Student: The target is an antirestriction protein from Pasteurellaceae: MSLHGFAYSLPRKVDFEINFTQRRQEPRKCFFEWHNNHDIHRWMAGCYDEKGGLCEAFLGYTLVLTEADLDALEFAIQSDFEYATEYAHDVELERERDLNFIKFARAEIAAGNTVYYDSW

The starting design is a 90-residue minibinder: DIEEILDDTKDVLEFAQEAIEEYKREVEETGKPEPSEKTDRILIQAENKLDSMKFFIEQRFESMNEEEKAKMIEALEALGEEAEKLNAIQ

Computed backbone of the complex, before any changes:
């Protein structure tokens, strides 16, 4: 079974940074994905917990990422993520890919959109 | 790995199909076309999974060989069909 992570943008503000109220058929844009990236998911789960979420229920819940969150994640990508797994064959490519996420997410926020993470 | 993508697609399609069936059962029981709050959240989850699976496949499509591409076209068509069914729900 695969771990999928996705990043979305919404052209609206939301009511909560965790598990915000979603609407059907709203113009969400999926702009990034991760497949079996356990470093990203672990960090997201920690961020979700710090915002008051229940970590054991994190799969299938939403996490808004603010500019401050992106700054912290960028630091973690550069300093803490090992990418040590039987699935990672190029650590520096994976790190570069994760840093590209930060770039794309900042662009979405600069455009006035809400950025959030979802996994399944 | 193409086999893993096909398995994930199947799981997403099954989730969406089950969500639509639950909605239909609820409409039969209530007589109303508007989903309950619980059913609405499940339908939203189905919409999200369909969108994300489509995006996942699209990100990898150009790296696939012709046989793999043919299978992914079928997967994308199936995902789109379920998405259209969900879009028809009020």
């Amino acid at each position: 079974m695969s771990l999928h992570g996705f990043a979305y943008s919404l052209p609206r503000k939301v009511d909560f940074e965790i598990n915000f109220t979603q609407r059907r058929q709203e113009p969400r844009k999926c702009f990034f994905e991760w497949h079996n990236n356990h470093d990203i998911h672990r960090w997201m789960a920690g961020c979700y917990d710090e915002k008051g979420g229940l970590c054991e229920a994190f799969l299938g819940y939403t996490l808004v990422l603010t500019e401050a969150d992106l700054d912290a994640l960028e630091f973690a990508i550069q300093s803490d993520f090992e990418y040590a797994t039987e699935y990672a064959h190029d650590v520096e490519l994976e790190r570069e890919r994760d840093l590209n996420f930060i770039k794309f997410a900042r662009a979405e926020i600069a455009a006035g959109n809400t950025v959030y993470y979802d996994s399944w | 790995d193409i086999e893993e993508i096909l398995d994930d697609t199947k799981d997403v399609l099954e989730f969406a199909q089950e969500a639509i069936e639950e909605y239909k059962r609820e409409v039969e029981e209530t007589g109303k076309p508007e989903p309950s709050e619980k059913t609405d959240r499940i339908l939203i989850q189905a919409e999200n999974k369909l969108d994300s699976m489509k995006f996942f496949i699209e990100q990898r499509f150009e790296s696939m060989n012709e046989e793999e591409k043919a299978k992914m076209i079928e997967a994308l068509e199936a995902l789109g069909e379920e998405a259209e069914k969900l879009n028809a729900i009020q």

Where do they meet?

Tutor: The binder's second helix lies across target strands carrying F6, Y8, C30 to E33, H35 and W120, and reaches the target loop from Q22 to R28. Its first helix touches the target's S2, H4 and W120, and the end of its third meets the loop at R24 and Q25. All structures and outcomes here are model predictions, untested by experiment.

Student: Take each set of binder mutations against the best design so far, initially the starting one. Is D51E+S52G expected to increase affinity?

Tutor: Yes, an increase is expected, and both mutations carry forward. In the second helix, D51 only grazes target R28, while the longer E51 packs against target Y8. G52 gives up serine's contact with target F6 and hydrogen bond to target W120. Removing that side chain may let the helix settle closer, but either mutation could be responsible.

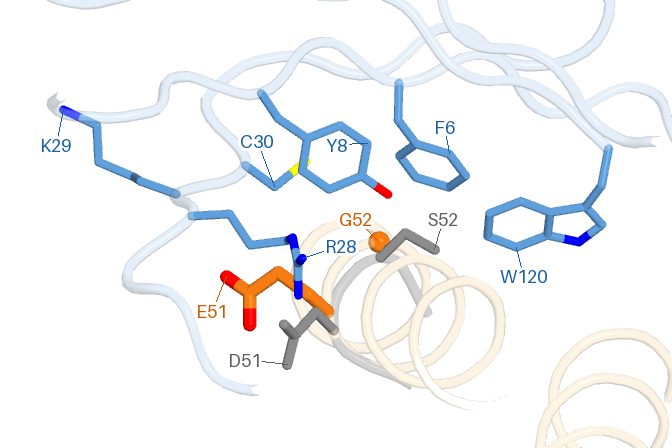
D51E+S52G near target F6, Y8, R28 and W120, with old side chains gray, new ones orange and target residues blue. In every panel, a dashed line is a polar contact in that particular model; the discussion ignores those that don't recur across predictions.

Student: Does E47K+Q59E improve binding?

Tutor: No, it is predicted to make binding worse. Binder E47 forms a salt bridge with target R28, and lysine puts a positive charge there instead, a likely source of repulsion. Binder position 59 only brushes target E33, before and after.

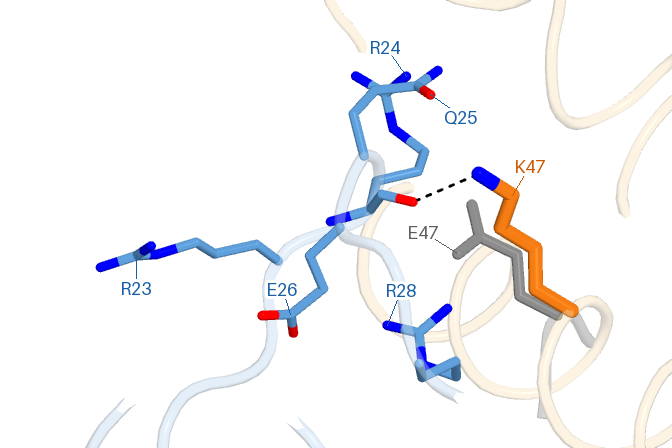
E47K beside target R24, Q25 and R28.

Student: Does G52L+N87S weaken the interaction?

Tutor: Yes, it is predicted to weaken it greatly, and no reliable bound arrangement emerges, so the new contacts are unknown. Binder G52 faces target F6, Y8, C30 and W120, where leucine may not fit. That is uncertain, since N87, whose backbone bonds to target Q25, also changes.

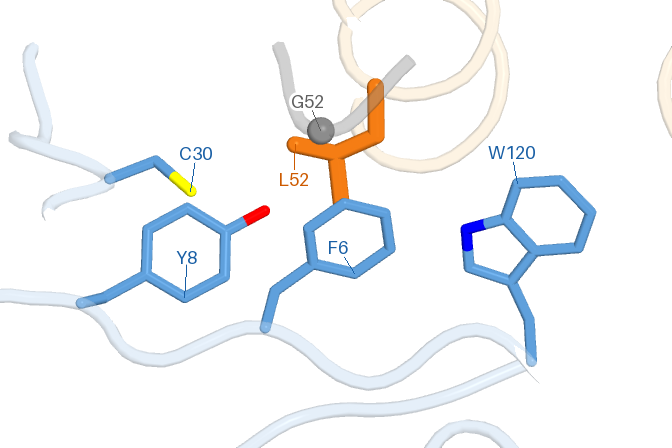
G52L with target F6, Y8, C30 and W120.

Student: Does E47K+M53R give the target a stronger partner?

Tutor: No, a much weaker one is predicted. K47 again loses the salt bridge to target R28. Binder M53 lightly touches target F6 and W120, and arginine brings a charge near that aromatic patch with little contact in return. The binder's F56 also loses its packing on target F6.

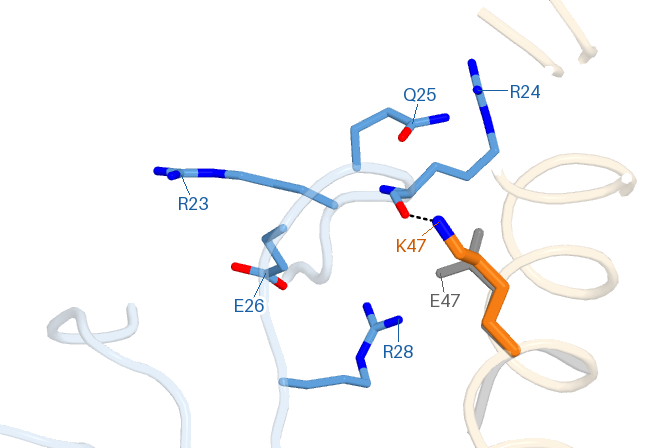
E47K among target R23, R24, Q25 and R28.

Student: What is the verdict on Q45T+Q59R: tighter, looser or the same?

Tutor: Looser, in the model. Binder position 45 trades a faint contact with target G60 for one with L59. R59 gains a salt bridge to target E33 but also sits near target R97, whose positive charge may offset the benefit. The binder's F56 loses target F6 here too.

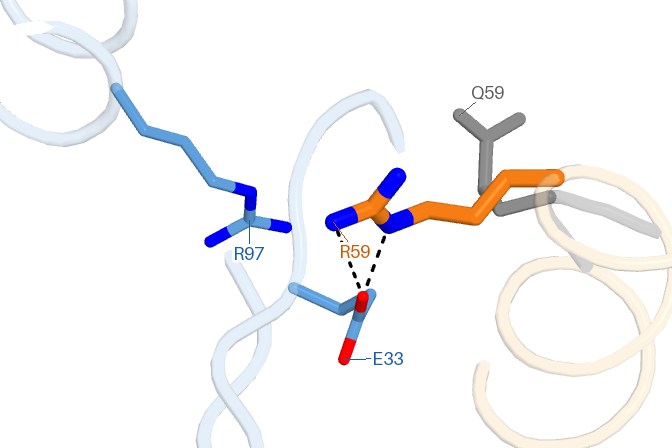
Q59R with target E33 and R97.

Student: Is the E4H+F55N design expected to bind less well?

Tutor: Yes, much weaker binding is predicted. Binder F55 lies along the target strand from C30 to E33, whereas the small, polar asparagine scarcely reaches C30. In the first helix, the binder's new H4 loses glutamate's hydrogen bond to target S2. The lost aromatic packing seems the likelier cause, though the two aren't separated.

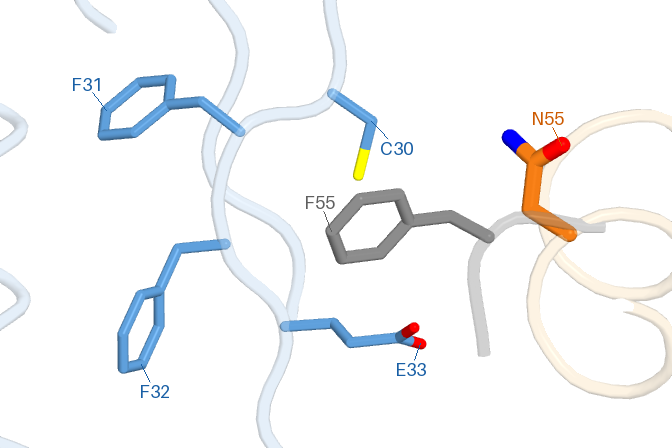
F55N beside target C30, F31, F32 and E33.

Student: Is N48S+K49E expected to increase affinity?

Tutor: No, essentially no change is expected, so we keep the best design so far. Binder N48 hydrogen-bonds to target Q22, R28 and Y116, while serine retains only the backbone bond to target Y8. E49 packs against target W120 as lysine does. Either those hydrogen bonds add little, or the mutations offset each other.

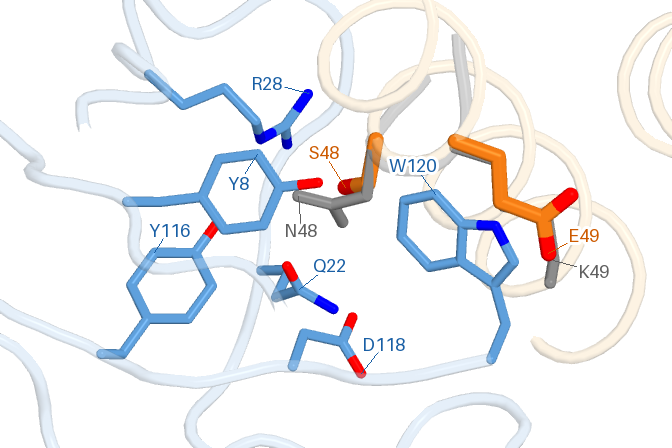
N48S+K49E with target Y8, Q22, R28, Y116 and W120.

Student: Does F56Y improve binding?

Tutor: Yes, the model says it does, and Y56 joins E51 and G52 in the best design so far. The ring still packs against target H4, E33 and H35, though no longer F6, and gains a hydrogen bond to H35. A hydroxyl plausibly suits this polar edge of the site.

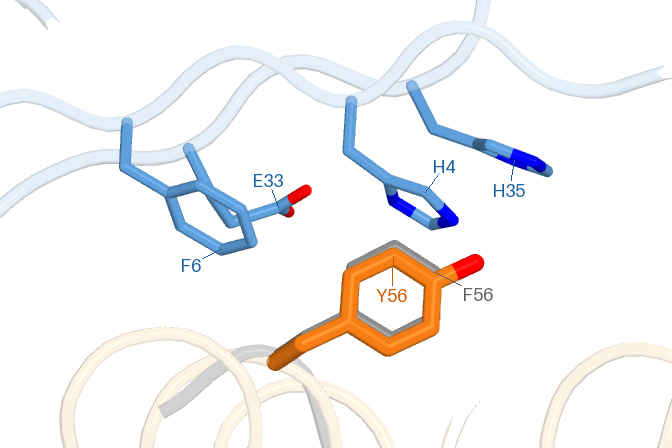
F56Y with target H4, F6, E33 and H35.

Student: Does P35G+F55R weaken the interaction?

Tutor: Yes, a weaker interaction is predicted. Binder R55 makes a salt bridge with target E33 but loses phenylalanine's packing on target F31 and F32. In the binder loop before the second helix, glycine drops proline's contact with target R24 and probably adds flexibility. The new charge pair doesn't appear to cover these losses.

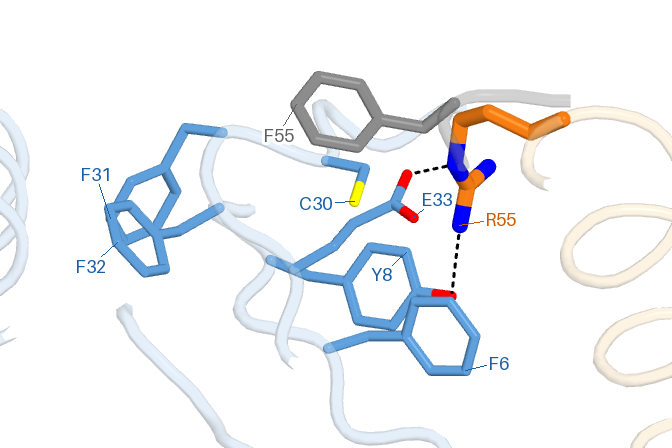
F55R with target C30, F31, F32 and E33.

Student: Does E4N give the target a stronger partner?

Tutor: No, the prediction is an equivalent one, and E4 stays. Binder E4 hydrogen-bonds to target S2 and H35, and asparagine makes no lasting contact. Those bonds therefore seem to contribute little, perhaps because water can replace them.

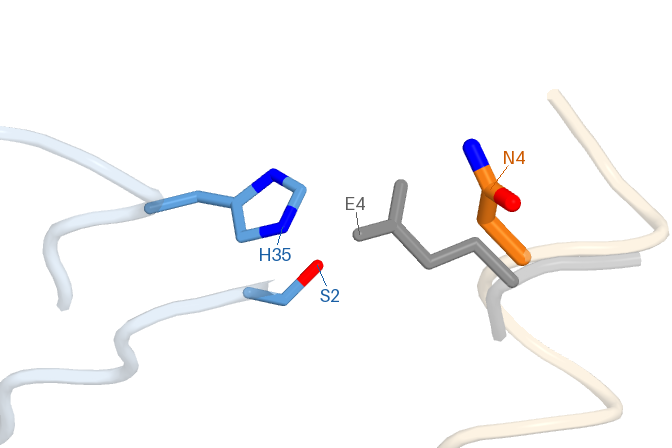
E4N near target S2 and H35.

Student: Is E47Y+Y56S tighter, looser or the same?

Tutor: Looser, by prediction. Binder Y47 loses the salt bridge to target R28 and the contacts with R24 and Q25. S56 hydrogen-bonds to target E33 but gives up the ring's packing and its bond to target H35. Either loss could account for the result.

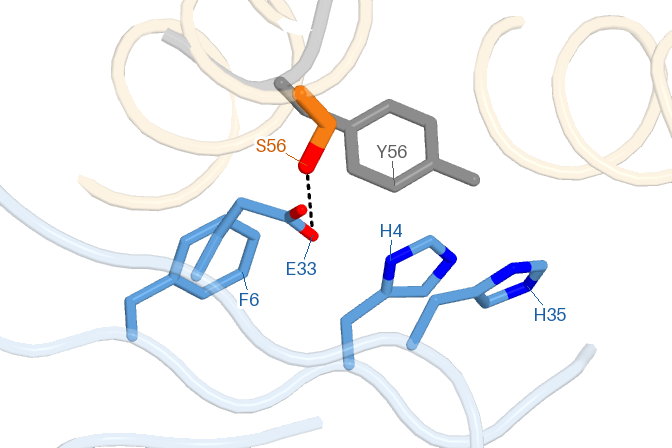
Y56S with target H4, F6, E33 and H35.

Student: Would the P35A+K49Q design be predicted to bind less well?

Tutor: Yes, far weaker binding is expected. Binder Q49 still packs against target W120, but A35 loses proline's contact with target R24. The binder's D40 also loses its salt bridge to R24, although E47 gains one. Proline may help organize this corner, but its share of the effect is unclear.

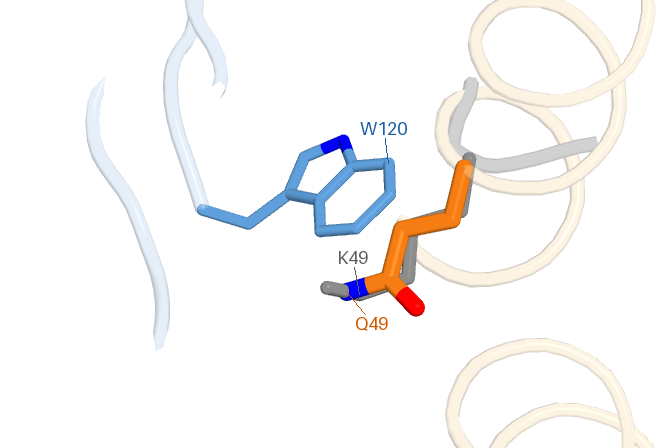
K49Q beside target W120.

Student: Is L86W+N87H expected to increase affinity?

Tutor: No, a large decrease is expected. Both residues end the binder's third helix and bond to target Q25 through their backbones. W86 keeps its bond, H87 loses its own, and the binder's I89 and Q90 lose their backbone bonds to the target loop. The bulkier rings may displace the binder's tail.

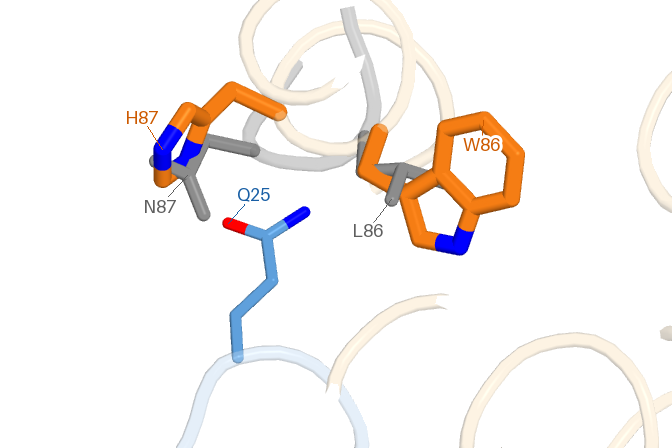
L86W+N87H beside target Q25.

Student: Does D40L improve binding?

Tutor: No, the computed binding is worse. Leucine in the second helix still packs against target R24 but cannot make aspartate's salt bridge, and binder P35 loses its contact with that arginine. Although binder E47 picks up a salt bridge to R24, this single mutation suggests that an acid suits position 40.

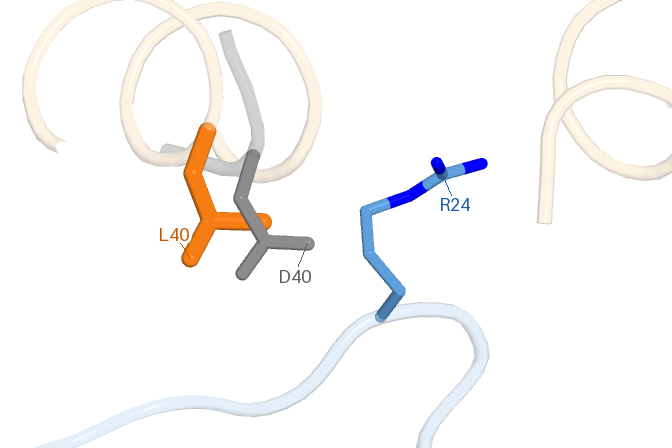
D40L beside target R24.

Student: Does Q45I+I89L weaken the interaction?

Tutor: No, the interaction is predicted to tighten, and both mutations carry forward. Binder Q45 only skims target L59 and G60, whereas isoleucine packs against both, as suits a nonpolar patch. In the tail, L89 keeps the backbone bond to target Q25 and loses the one to R24. Binder E51 also gains packing on target C30. I45 offers the clearer explanation, but isn't tried alone.

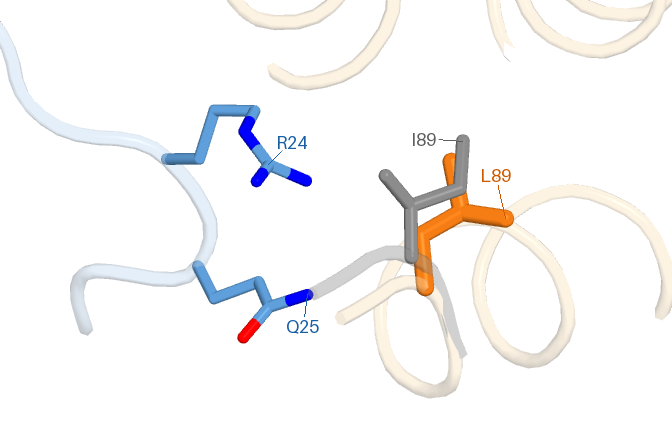
I89L beside target R24 and Q25.

Student: Does D8S+N48L give the target a stronger partner?

Tutor: No, the model gives it a far weaker one. Binder S8 keeps the hydrogen bond to target H4 but loses the packing. L48 packs against target Y8, R28 and Y116 without asparagine's bonds to Q22 and Y116. Since serine is tolerated at 48 alongside K49E, a bulky nonpolar group among polar neighbors may matter more than the missing bonds. D8S could also contribute.

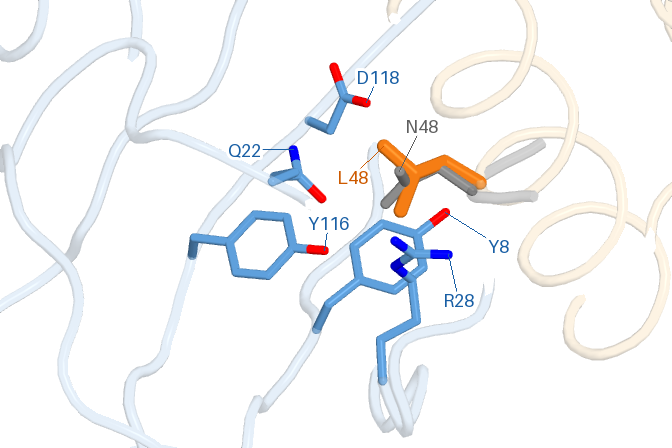
N48L among target Y8, Q22, R28 and Y116.

Student: What is the verdict on E4Y+E51M?

Tutor: Much looser, as modelled. Binder Y4 packs against target H35 in place of glutamate's hydrogen bonds. M51 packs against target Y8, R28 and K29 but loses the hydrogen bond to the backbone of target C30. As E4N is neutral, suspicion falls on position 51, though tyrosine's bulk could bring its own cost.

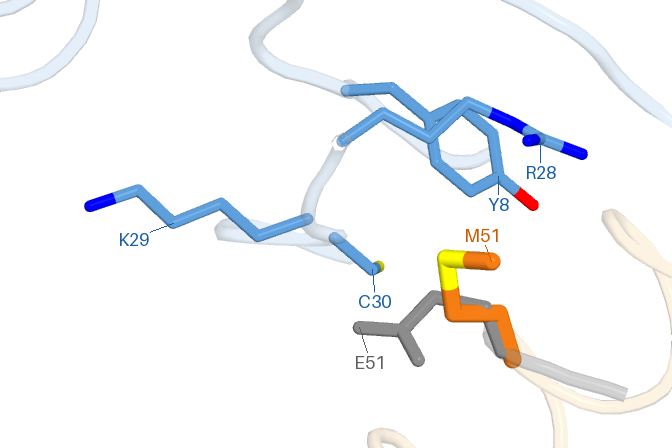
E51M with target Y8, R28, K29 and C30.

Student: Would the K49S design be expected to bind less well?

Tutor: Yes, much weaker binding is predicted. Serine still packs against target W120, and the only contact lost is between binder P35 and target R24, so the contacts don't explain so large a drop. A longer side chain may cover the tryptophan better, which fits the neutral design containing E49. Q49 is also long, so its poor result would then have to come from P35A.

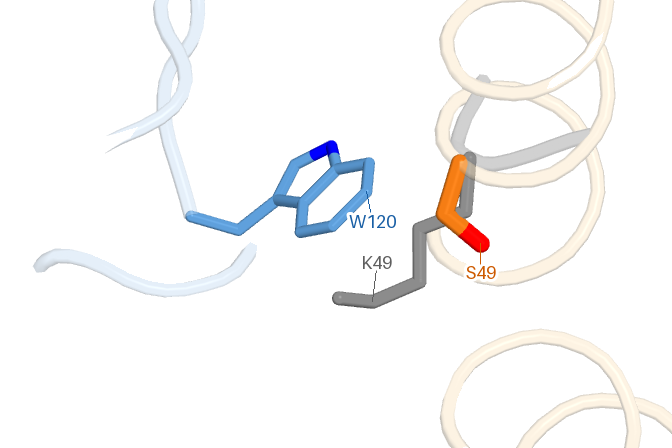
K49S beside target W120.

Student: Is I44W+N87H expected to increase affinity?

Tutor: No, a large decrease is expected. Binder I44 rests against target Q22, R23 and R24. Tryptophan leaves the two arginines and reaches target F20, E26, R28 and Y116, among others, while binder E47 loses its packing on R24. The large ring may disturb the fit against the loop. H87 keeps its backbone bond to target Q25, but it appears in another much poorer design and may share the blame.

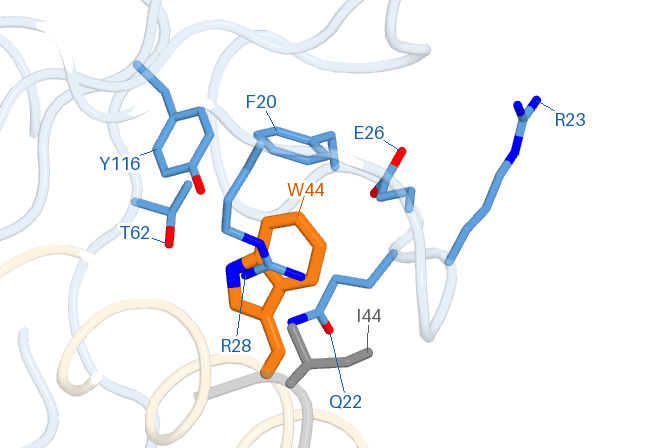
I44W with target F20, Q22, R23, E26, R28 and Y116.

Student: Which design is best overall?

Tutor: The one carrying Q45I+D51E+S52G+F56Y+I89L. It is predicted to bind far better than the starting design, with a confidently modelled interface. Its sequence is: DIEEILDDTKDVLEFAQEAIEEYKREVEETGKPEPSEKTDRILIIAENKLEGMKFYIEQRFESMNEEEKAKMIEALEALGEEAEKLNALQ

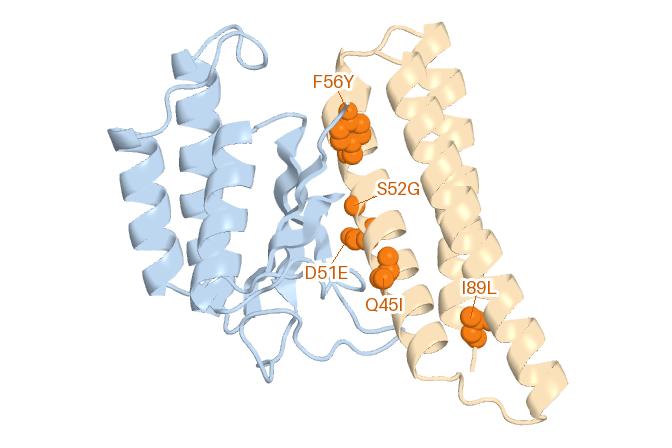
The whole final complex, with the target pale blue, the binder pale orange and side chains that differ from the start as orange spheres.

Student: So what does this target want from a binder?

Tutor: The predictions favor a second helix that carries most of the interface. Against the target's strands, they favor phenylalanine at binder position 55 along C30 to E33, tyrosine at 56 bonding to H35, glutamate at 51 against Y8 and C30, glycine at 52 and lysine at 49 against W120. Isoleucine at 45 suits the target's L59 and G60.

At the target's arginine-rich loop, they favor acids at binder positions 40 and 47 for R24 and R28, proline at 35, isoleucine at 44, a modest polar residue at 48 and a tail placed for backbone hydrogen bonds. The hydrogen bonds from binder position 4 look dispensable.

They disfavor a positive charge at 47, bulk at 44, 52, 86 or 87, serine at 49, and trading the rings at 55 or 56 for polar contacts with target E33. Only F56Y, E4N, D40L and K49S are assessed alone, so the other preferences are inferred from paired mutations.